# Side-chain replacements in a chorismate mutase minibinder

The target is chorismate mutase from Bacillus cereus, an enzyme of aromatic amino acid biosynthesis. Its site combines a loop, a neighbouring helix and the C-terminal tail, mixing charged and nonpolar side chains.

Target sequence: MDNLQVLRKKVTELDKKILHILNKRGQLVQKIGAEKNKLDLKICDLEREKELLAELKLSNEGPYSSQMIEGIFENIFKCSKELQMRHDTTY

Starting minibinder, 92 residues: MSAKEKRRTAKRLFRNILKAYARRHGVTFSDMQYFFMIQNVYHGIKDKVGLDGALEILQRAAAASPEEQDRAVKEAIEEARELYPSYGFPPV

Computed backbone of the complex, before any changes:
């Protein structure tokens, strides 16, 4: 197996772990959404999202830039809001 | 009526106002656009006057003239566009 094939295999293994962790995050987000519904709280919390993103940028050790981290997590937040919308029984 | 039923009714009333606006003005809102506007309006009112007050206000809004409803919807679109700029809310 050449070095390129070895590196591609390692990236694929990491991608599967990322997907697993993302789905674990999604499951927790659905539970959080259910709790917000029980308490009649607004699902969308832009200030919380800003605070989390700021913390992630501070803890980032690279090689992704802060701008790249922002782009990635903005999409994760967008998907999270959609997950919560689709499970909102009062929507 | 239970608290859950009141919440569902209040949100449905504003959703119907949005649908009527969309029809009158030839606008298509995505599911997420409806969701954001309903979340903003319902919680904005409820946090100020409580659940029963919010239901009463939205019941009156649902019976209001198209012109009054248009003003409320345009305000909701502007608020949502400012808060969620990447979701493609139309200008008003």
């Amino acid at each position: 197996m050449d070095n390129l094939q070895v590196l591609r295999k390692k990236v694929t293994e990491l991608d599967k772990k990322i997907l697993h962790i993302l789905n674990k995050r999604g499951q927790l987000v659905q539970k959080i959404g259910a709790e917000k519904n029980k308490l009649d709280l607004k699902i969308c919390d832009l200030e919380r999202e800003k605070e989390l993103l700021a913390e992630l940028k501070l803890s980032n050790e690279g090689p992704y830039s802060s701008q790249m981290i922002e782009g990635i997590f903005e999409n994760i937040f967008k998907c999270s809001k959609e997950l919560q919308m689709r499970h909102d029984t009062t929507y | 009526m239970s608290a859950k039923e009141k919440r569902r009714t209040a949100k449905r009333l504003f959703r119907n106002i949005l649908k009527a606006y969309a029809r009158r003005h030839g606008v298509t809102f995505s599911d997420m656009q409806y969701f954001f506007m309903i979340q903003n309006v319902y919680h904005g009112i409820k946090d100020k006057v409580g659940l029963d007050g919010a239901l009463e206000i939205l019941q009156r809004a649902a019976a209001a003239s198209p012109e009054e409803q248009d003003r409320a919807v345009k305000e909701a679109i502007e608020e949502a566009r400012e808060l969620y700029p990447s979701y493609g809310f139309p200008p008003v």

All structures and effects here come from a prediction model, and real binding may differ. Each variant alters the binder and is compared with the baseline, the best design so far.

## Polar contacts on binder helices 1 and 2

What happens when p.Lys11Glu and p.Lys46Glu are combined? The pair is predicted to be severely damaging. Binder Lys11 forms a salt bridge with target Asp88 and a hydrogen bond with target Thr90, while binder Lys46 pairs with target Asp40. With glutamates there, the model finds no reliable pose. Charge repulsion is a likely cause, though neither replacement is tested alone.

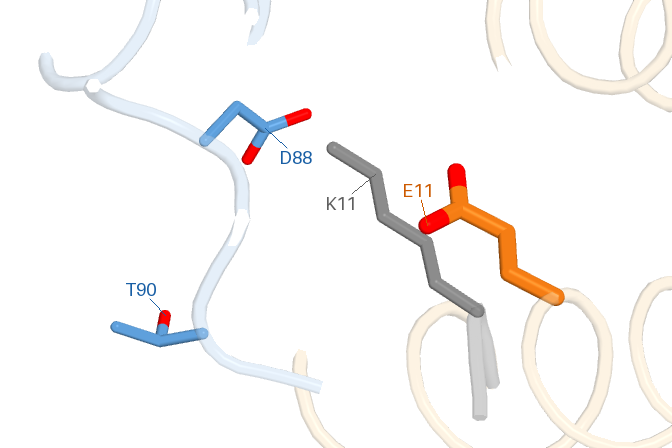
The p.Lys11Glu replacement near target Asp88 and Thr90, with the old side chain gray, the new one orange and target residues blue. Here and below, any dashes link polar atoms that lie close in one sampled model; only those that persist from model to model count as bonds in the text.

How does p.Asn40Lys fare? It is predicted to weaken binding. Binder Asn40 hydrogen-bonds to target Lys42, whereas the new lysine finds no lasting partner, perhaps because the two positive charges repel.

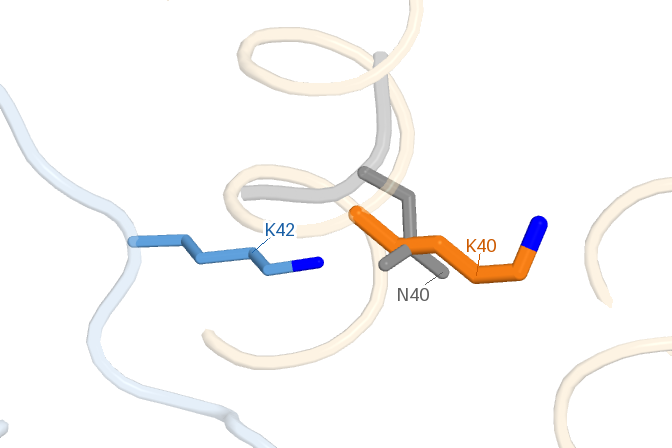
The p.Asn40Lys replacement beside target Lys42.

What does p.Asp31Glu do? Predicted binding is essentially unchanged. Both acids rest against target Met85 and make a backbone hydrogen bond to target Tyr91. Glutamate adds another bond to that tyrosine, without evident benefit.

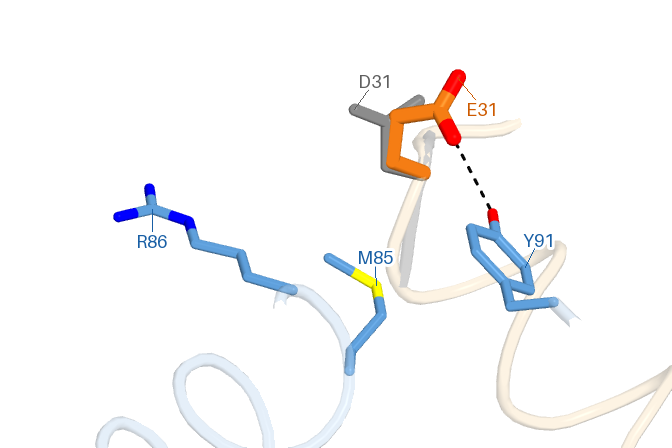
The p.Asp31Glu replacement with target Met85, Arg86 and Tyr91.

## The central patch and its flanks

What follows from p.Phe35Leu? The complex is predicted to be greatly destabilized. The phenylalanine on binder helix 2 nestles among target Ile43, Cys44, Met85 and Tyr91, and leucine reaches only Met85. The broad ring probably ties the target's loop, helix and tail together.

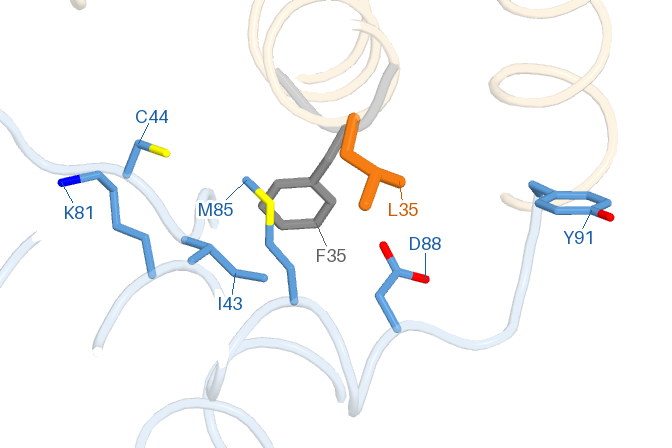
The p.Phe35Leu replacement among target Ile43, Cys44, Met85 and Tyr91.

How does the binder respond to p.Tyr87Arg? It is much less likely to bind, by the model. Tyr87, in a binder loop, lies against target Lys78, and with arginine the complex cannot be placed with confidence. Trading an aromatic surface for a positive charge plausibly suits this lysine-bearing helix poorly.

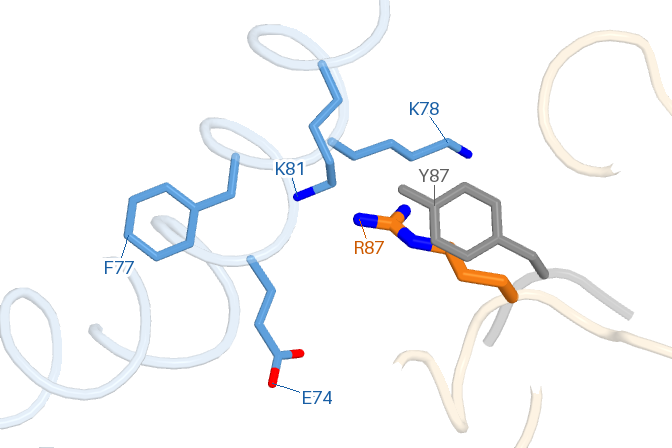
The p.Tyr87Arg replacement near target Glu74, Phe77, Lys78 and Lys81.

What about p.Phe35Ile together with p.Asn40Tyr? This variant is far inferior by the score. Isoleucine keeps target Met85 and Tyr91 but loses Ile43 and Cys44, and the new tyrosine gives up the hydrogen bond to target Lys42. Either could contribute, although the leucine variant also points to a need for the ring at position 35.

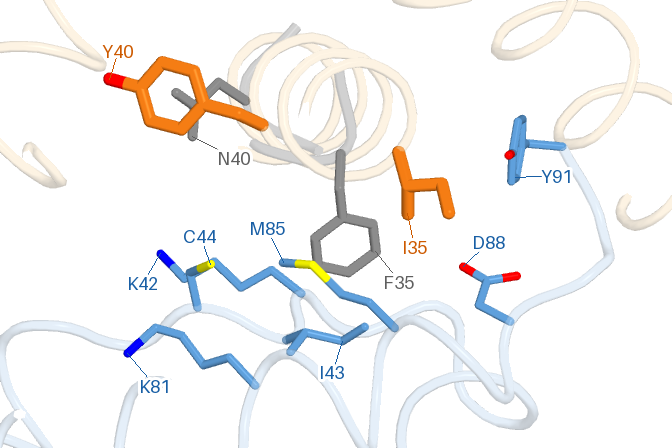
The p.Phe35Ile and p.Asn40Tyr replacements with target Lys42, Ile43, Cys44, Met85 and Tyr91.

What is the effect of p.Gln39Arg? It is predicted to weaken binding sharply. Binder Gln39 fits against target Lys42 and Ile43 and hydrogen-bonds to the backbone of the latter. Arginine yields no dependable pose, perhaps because it is too long, or too positive beside that lysine.

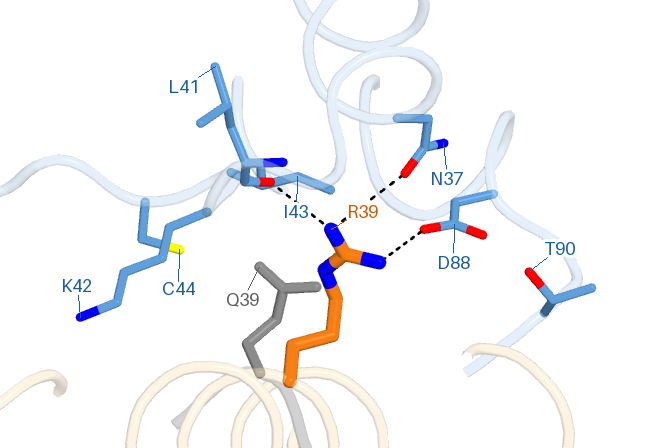
The p.Gln39Arg replacement near target Lys42, Ile43, Cys44 and Asp88.

## Binder helices 1 and 3

How do p.Lys4Leu and p.Arg8Asn fare together? They are predicted to be tolerated, with no clear change. The original side chains only graze target Thr89 and Thr90. Leucine loses touch and asparagine just brushes Thr90, so little seems to be at stake.

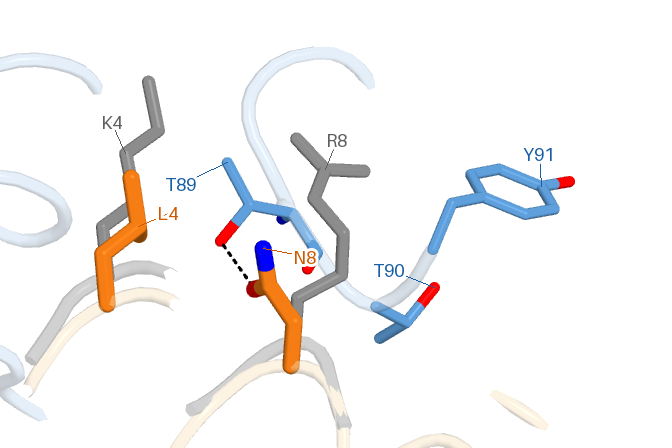
The p.Lys4Leu and p.Arg8Asn replacements near target Thr89, Thr90 and Tyr91.

What does p.Arg7Leu do? It is predicted to destabilize the complex. Binder Arg7 forms a salt bridge with target Asp40 and a hydrogen bond to the backbone of target Asn37. Leucine touches target Asp40 and Thr90 but can make neither polar link, and binder Lys11 loses its salt bridge too.

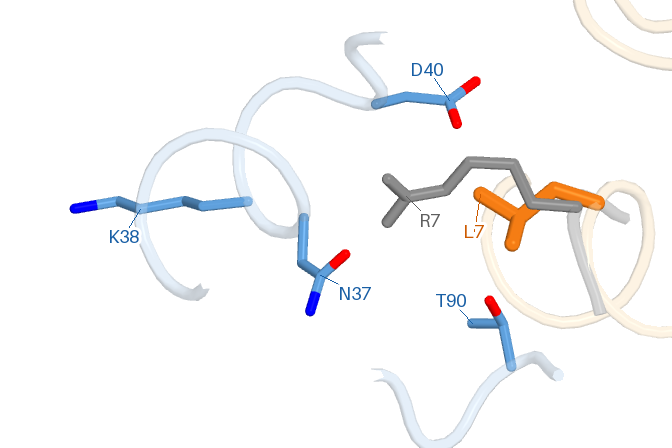
The p.Arg7Leu replacement with target Asn37, Asp40 and Thr90.

What happens with p.Gly53Lys? The binder is about as likely to bind, by the model. This position on helix 3 makes no persistent contact with the target as either residue.

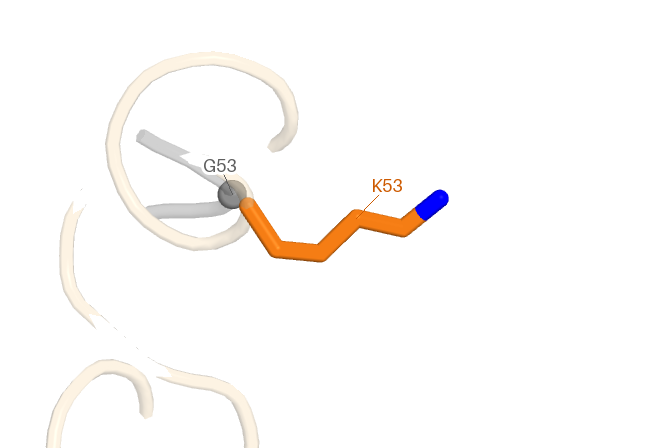
The p.Gly53Lys replacement, with no target residue close enough to draw.

And p.Arg7Gln? Its predicted effect is neutral. Glutamine gives up the salt bridge and the link to target Asn37, but it still touches target Asp40 and hydrogen-bonds to it. Set beside leucine, this suggests that a polar partner for that aspartate matters more than a full charge. The starting design remains the baseline.

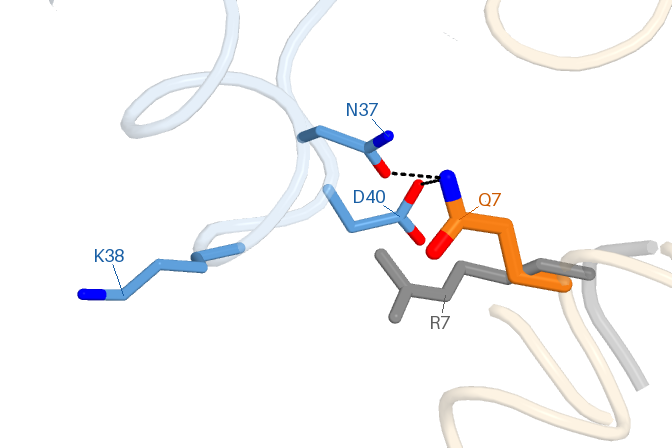
The p.Arg7Gln replacement with target Asn37, Lys38 and Asp40.

## The target loop from Asp40 to Leu46 and its surroundings

What comes of p.Gln39Glu with p.Leu83Asp? The pair is predicted to strengthen binding, and both replacements enter the baseline. Glutamate keeps the glutamine's contacts with target Lys42 and Ile43, though it sits near the like-charged target Asp88. On binder helix 4, aspartate touches target Leu46 as leucine did. Extra negative charge may suit the site's lysines, but the contacts do not explain the gain or show which replacement supplies it.

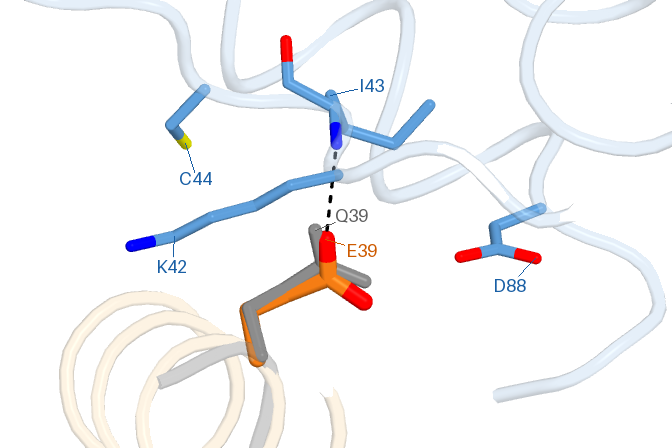
The p.Gln39Glu replacement among target Lys42, Ile43, Cys44 and Asp88.

How does this baseline respond to p.Glu39Arg and p.His43Gln? The combination is predicted to be highly damaging. Binder Glu39 grips the target loop and binder His43 lies along target Asp40, Leu41 and Lys42, but the variant has no trustworthy pose. Arginine at 39 fared similarly alone, so it may be sufficient, leaving the effect of p.His43Gln unknown.

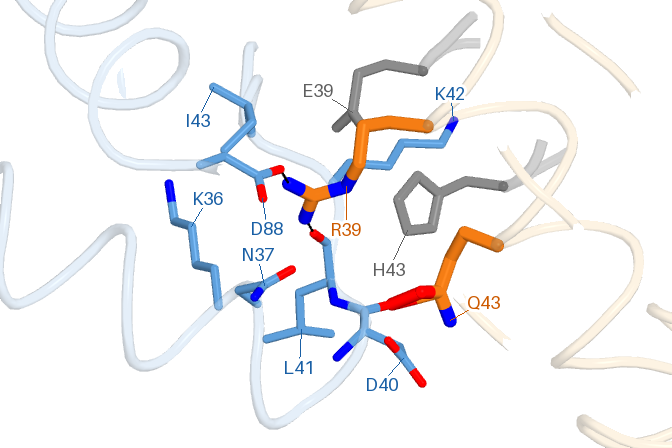
The p.Glu39Arg and p.His43Gln replacements near target Asp40, Leu41, Lys42 and Ile43.

What is the outcome of p.Asn40Glu? The variant is less likely to bind, by the model. Glutamate turns the hydrogen bond with target Lys42 into a salt bridge, yet binder Lys4 loses its contacts with the target's tail. The cause is unclear, but all three residues tried here are larger than asparagine, so a compact side chain may fit best.

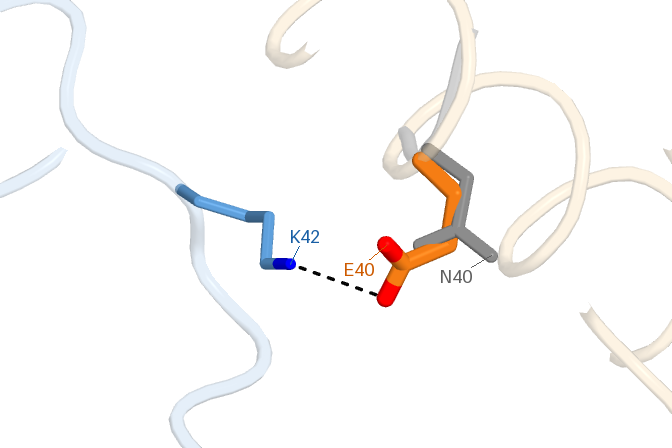
The p.Asn40Glu replacement beside target Lys42.

How does p.Leu18Val compare? It leaves predicted binding much as it was. Neither side chain on binder helix 1 has a regular partner on the target.

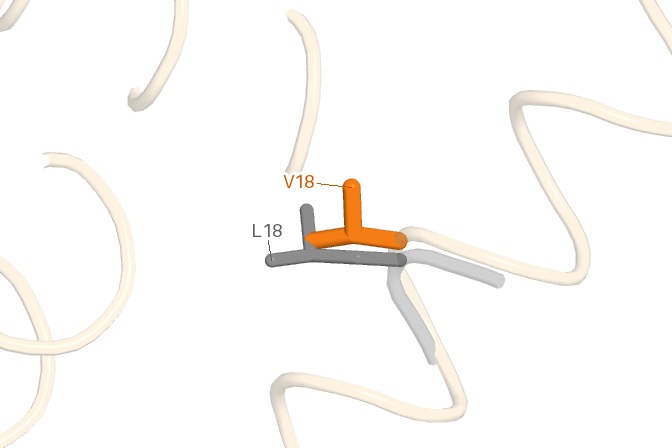
The p.Leu18Val replacement, with no target residue near enough to show.

What follows from p.Phe36Val? It is predicted to stabilize the complex greatly, and it joins the baseline. Binder Phe36 presses on target Cys44 and Lys81, while valine only skims Cys44. Binder Glu39 now gains a hydrogen bond to the backbone of target Cys44 and no longer crowds target Asp88. Binder Lys11 reaches target Tyr91, and binder Met32 trades target Met85 for Lys78. The smaller side chain probably lets its neighbours settle into a better fit.

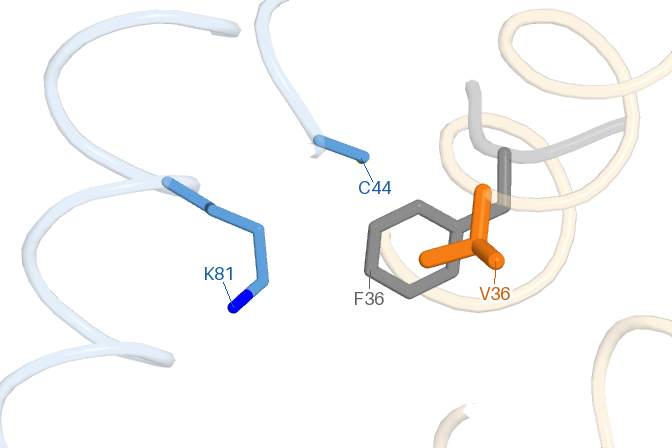
The p.Phe36Val replacement with target Cys44 and Lys81.

What does p.Asp83Tyr do? It is inferior by the score, so aspartate stays. Both residues touch target Leu46, but with tyrosine, binder Glu39 again approaches target Asp88 and binder Met32 loses target Lys78. The bulkier group may partly undo the preceding shift.

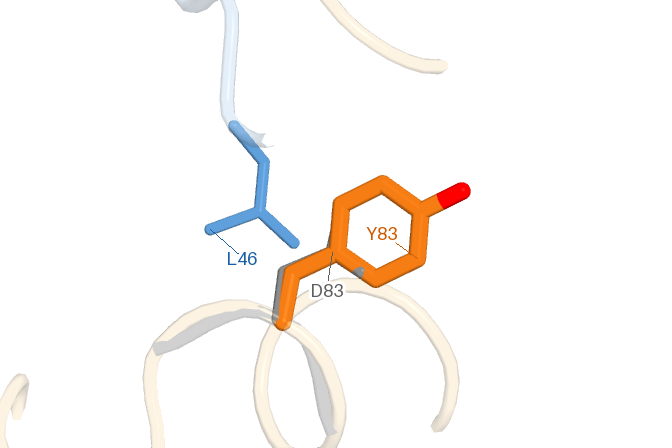
The p.Asp83Tyr replacement beside target Leu46.

## The interface as a whole

The best design carries p.Phe36Val, p.Gln39Glu and p.Leu83Asp. It is predicted to bind far more strongly than the starting design, and the model is confident of its interface.

Final sequence: MSAKEKRRTAKRLFRNILKAYARRHGVTFSDMQYFVMIENVYHGIKDKVGLDGALEILQRAAAASPEEQDRAVKEAIEEAREDYPSYGFPPV

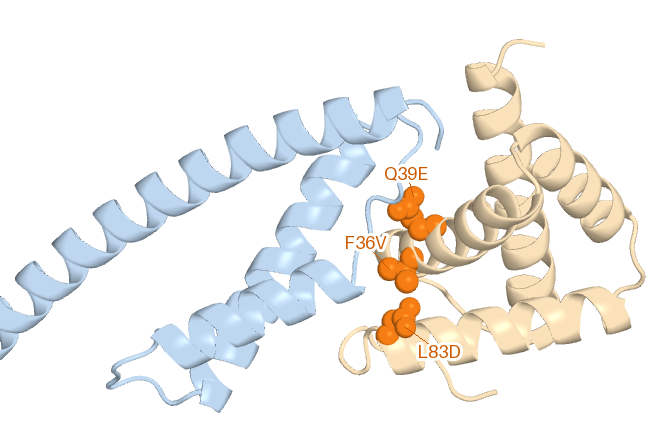
The final complex, with the target pale blue, the binder pale orange and side chains that differ from the start as orange spheres.

The predictions favor an aromatic ring at binder position 35, spanning target Ile43, Cys44, Met85 and Tyr91, with a small neighbour such as valine at 36. Position 39 suits glutamate or glutamine, which can hydrogen-bond to the target loop's backbone, and position 40 suits asparagine facing target Lys42.

Around this core, the model favors arginine or glutamine at binder position 7 for target Asp40, lysines at 11 and 46 (tested only together) for target Asp88 and Asp40, and tyrosine at 87 against target Lys78 and Lys81. Aspartate is preferred to tyrosine at 83. Binder positions 4, 8, 18, 31 and 53 accept the replacements tried.

The predictions argue against positive charges at binder positions 39, 40 and 87, paired acids at 11 and 46, leucine at 7, and aliphatic substitutes for Phe35. An added hydrogen bond or salt bridge is no guarantee of better predicted binding at this site.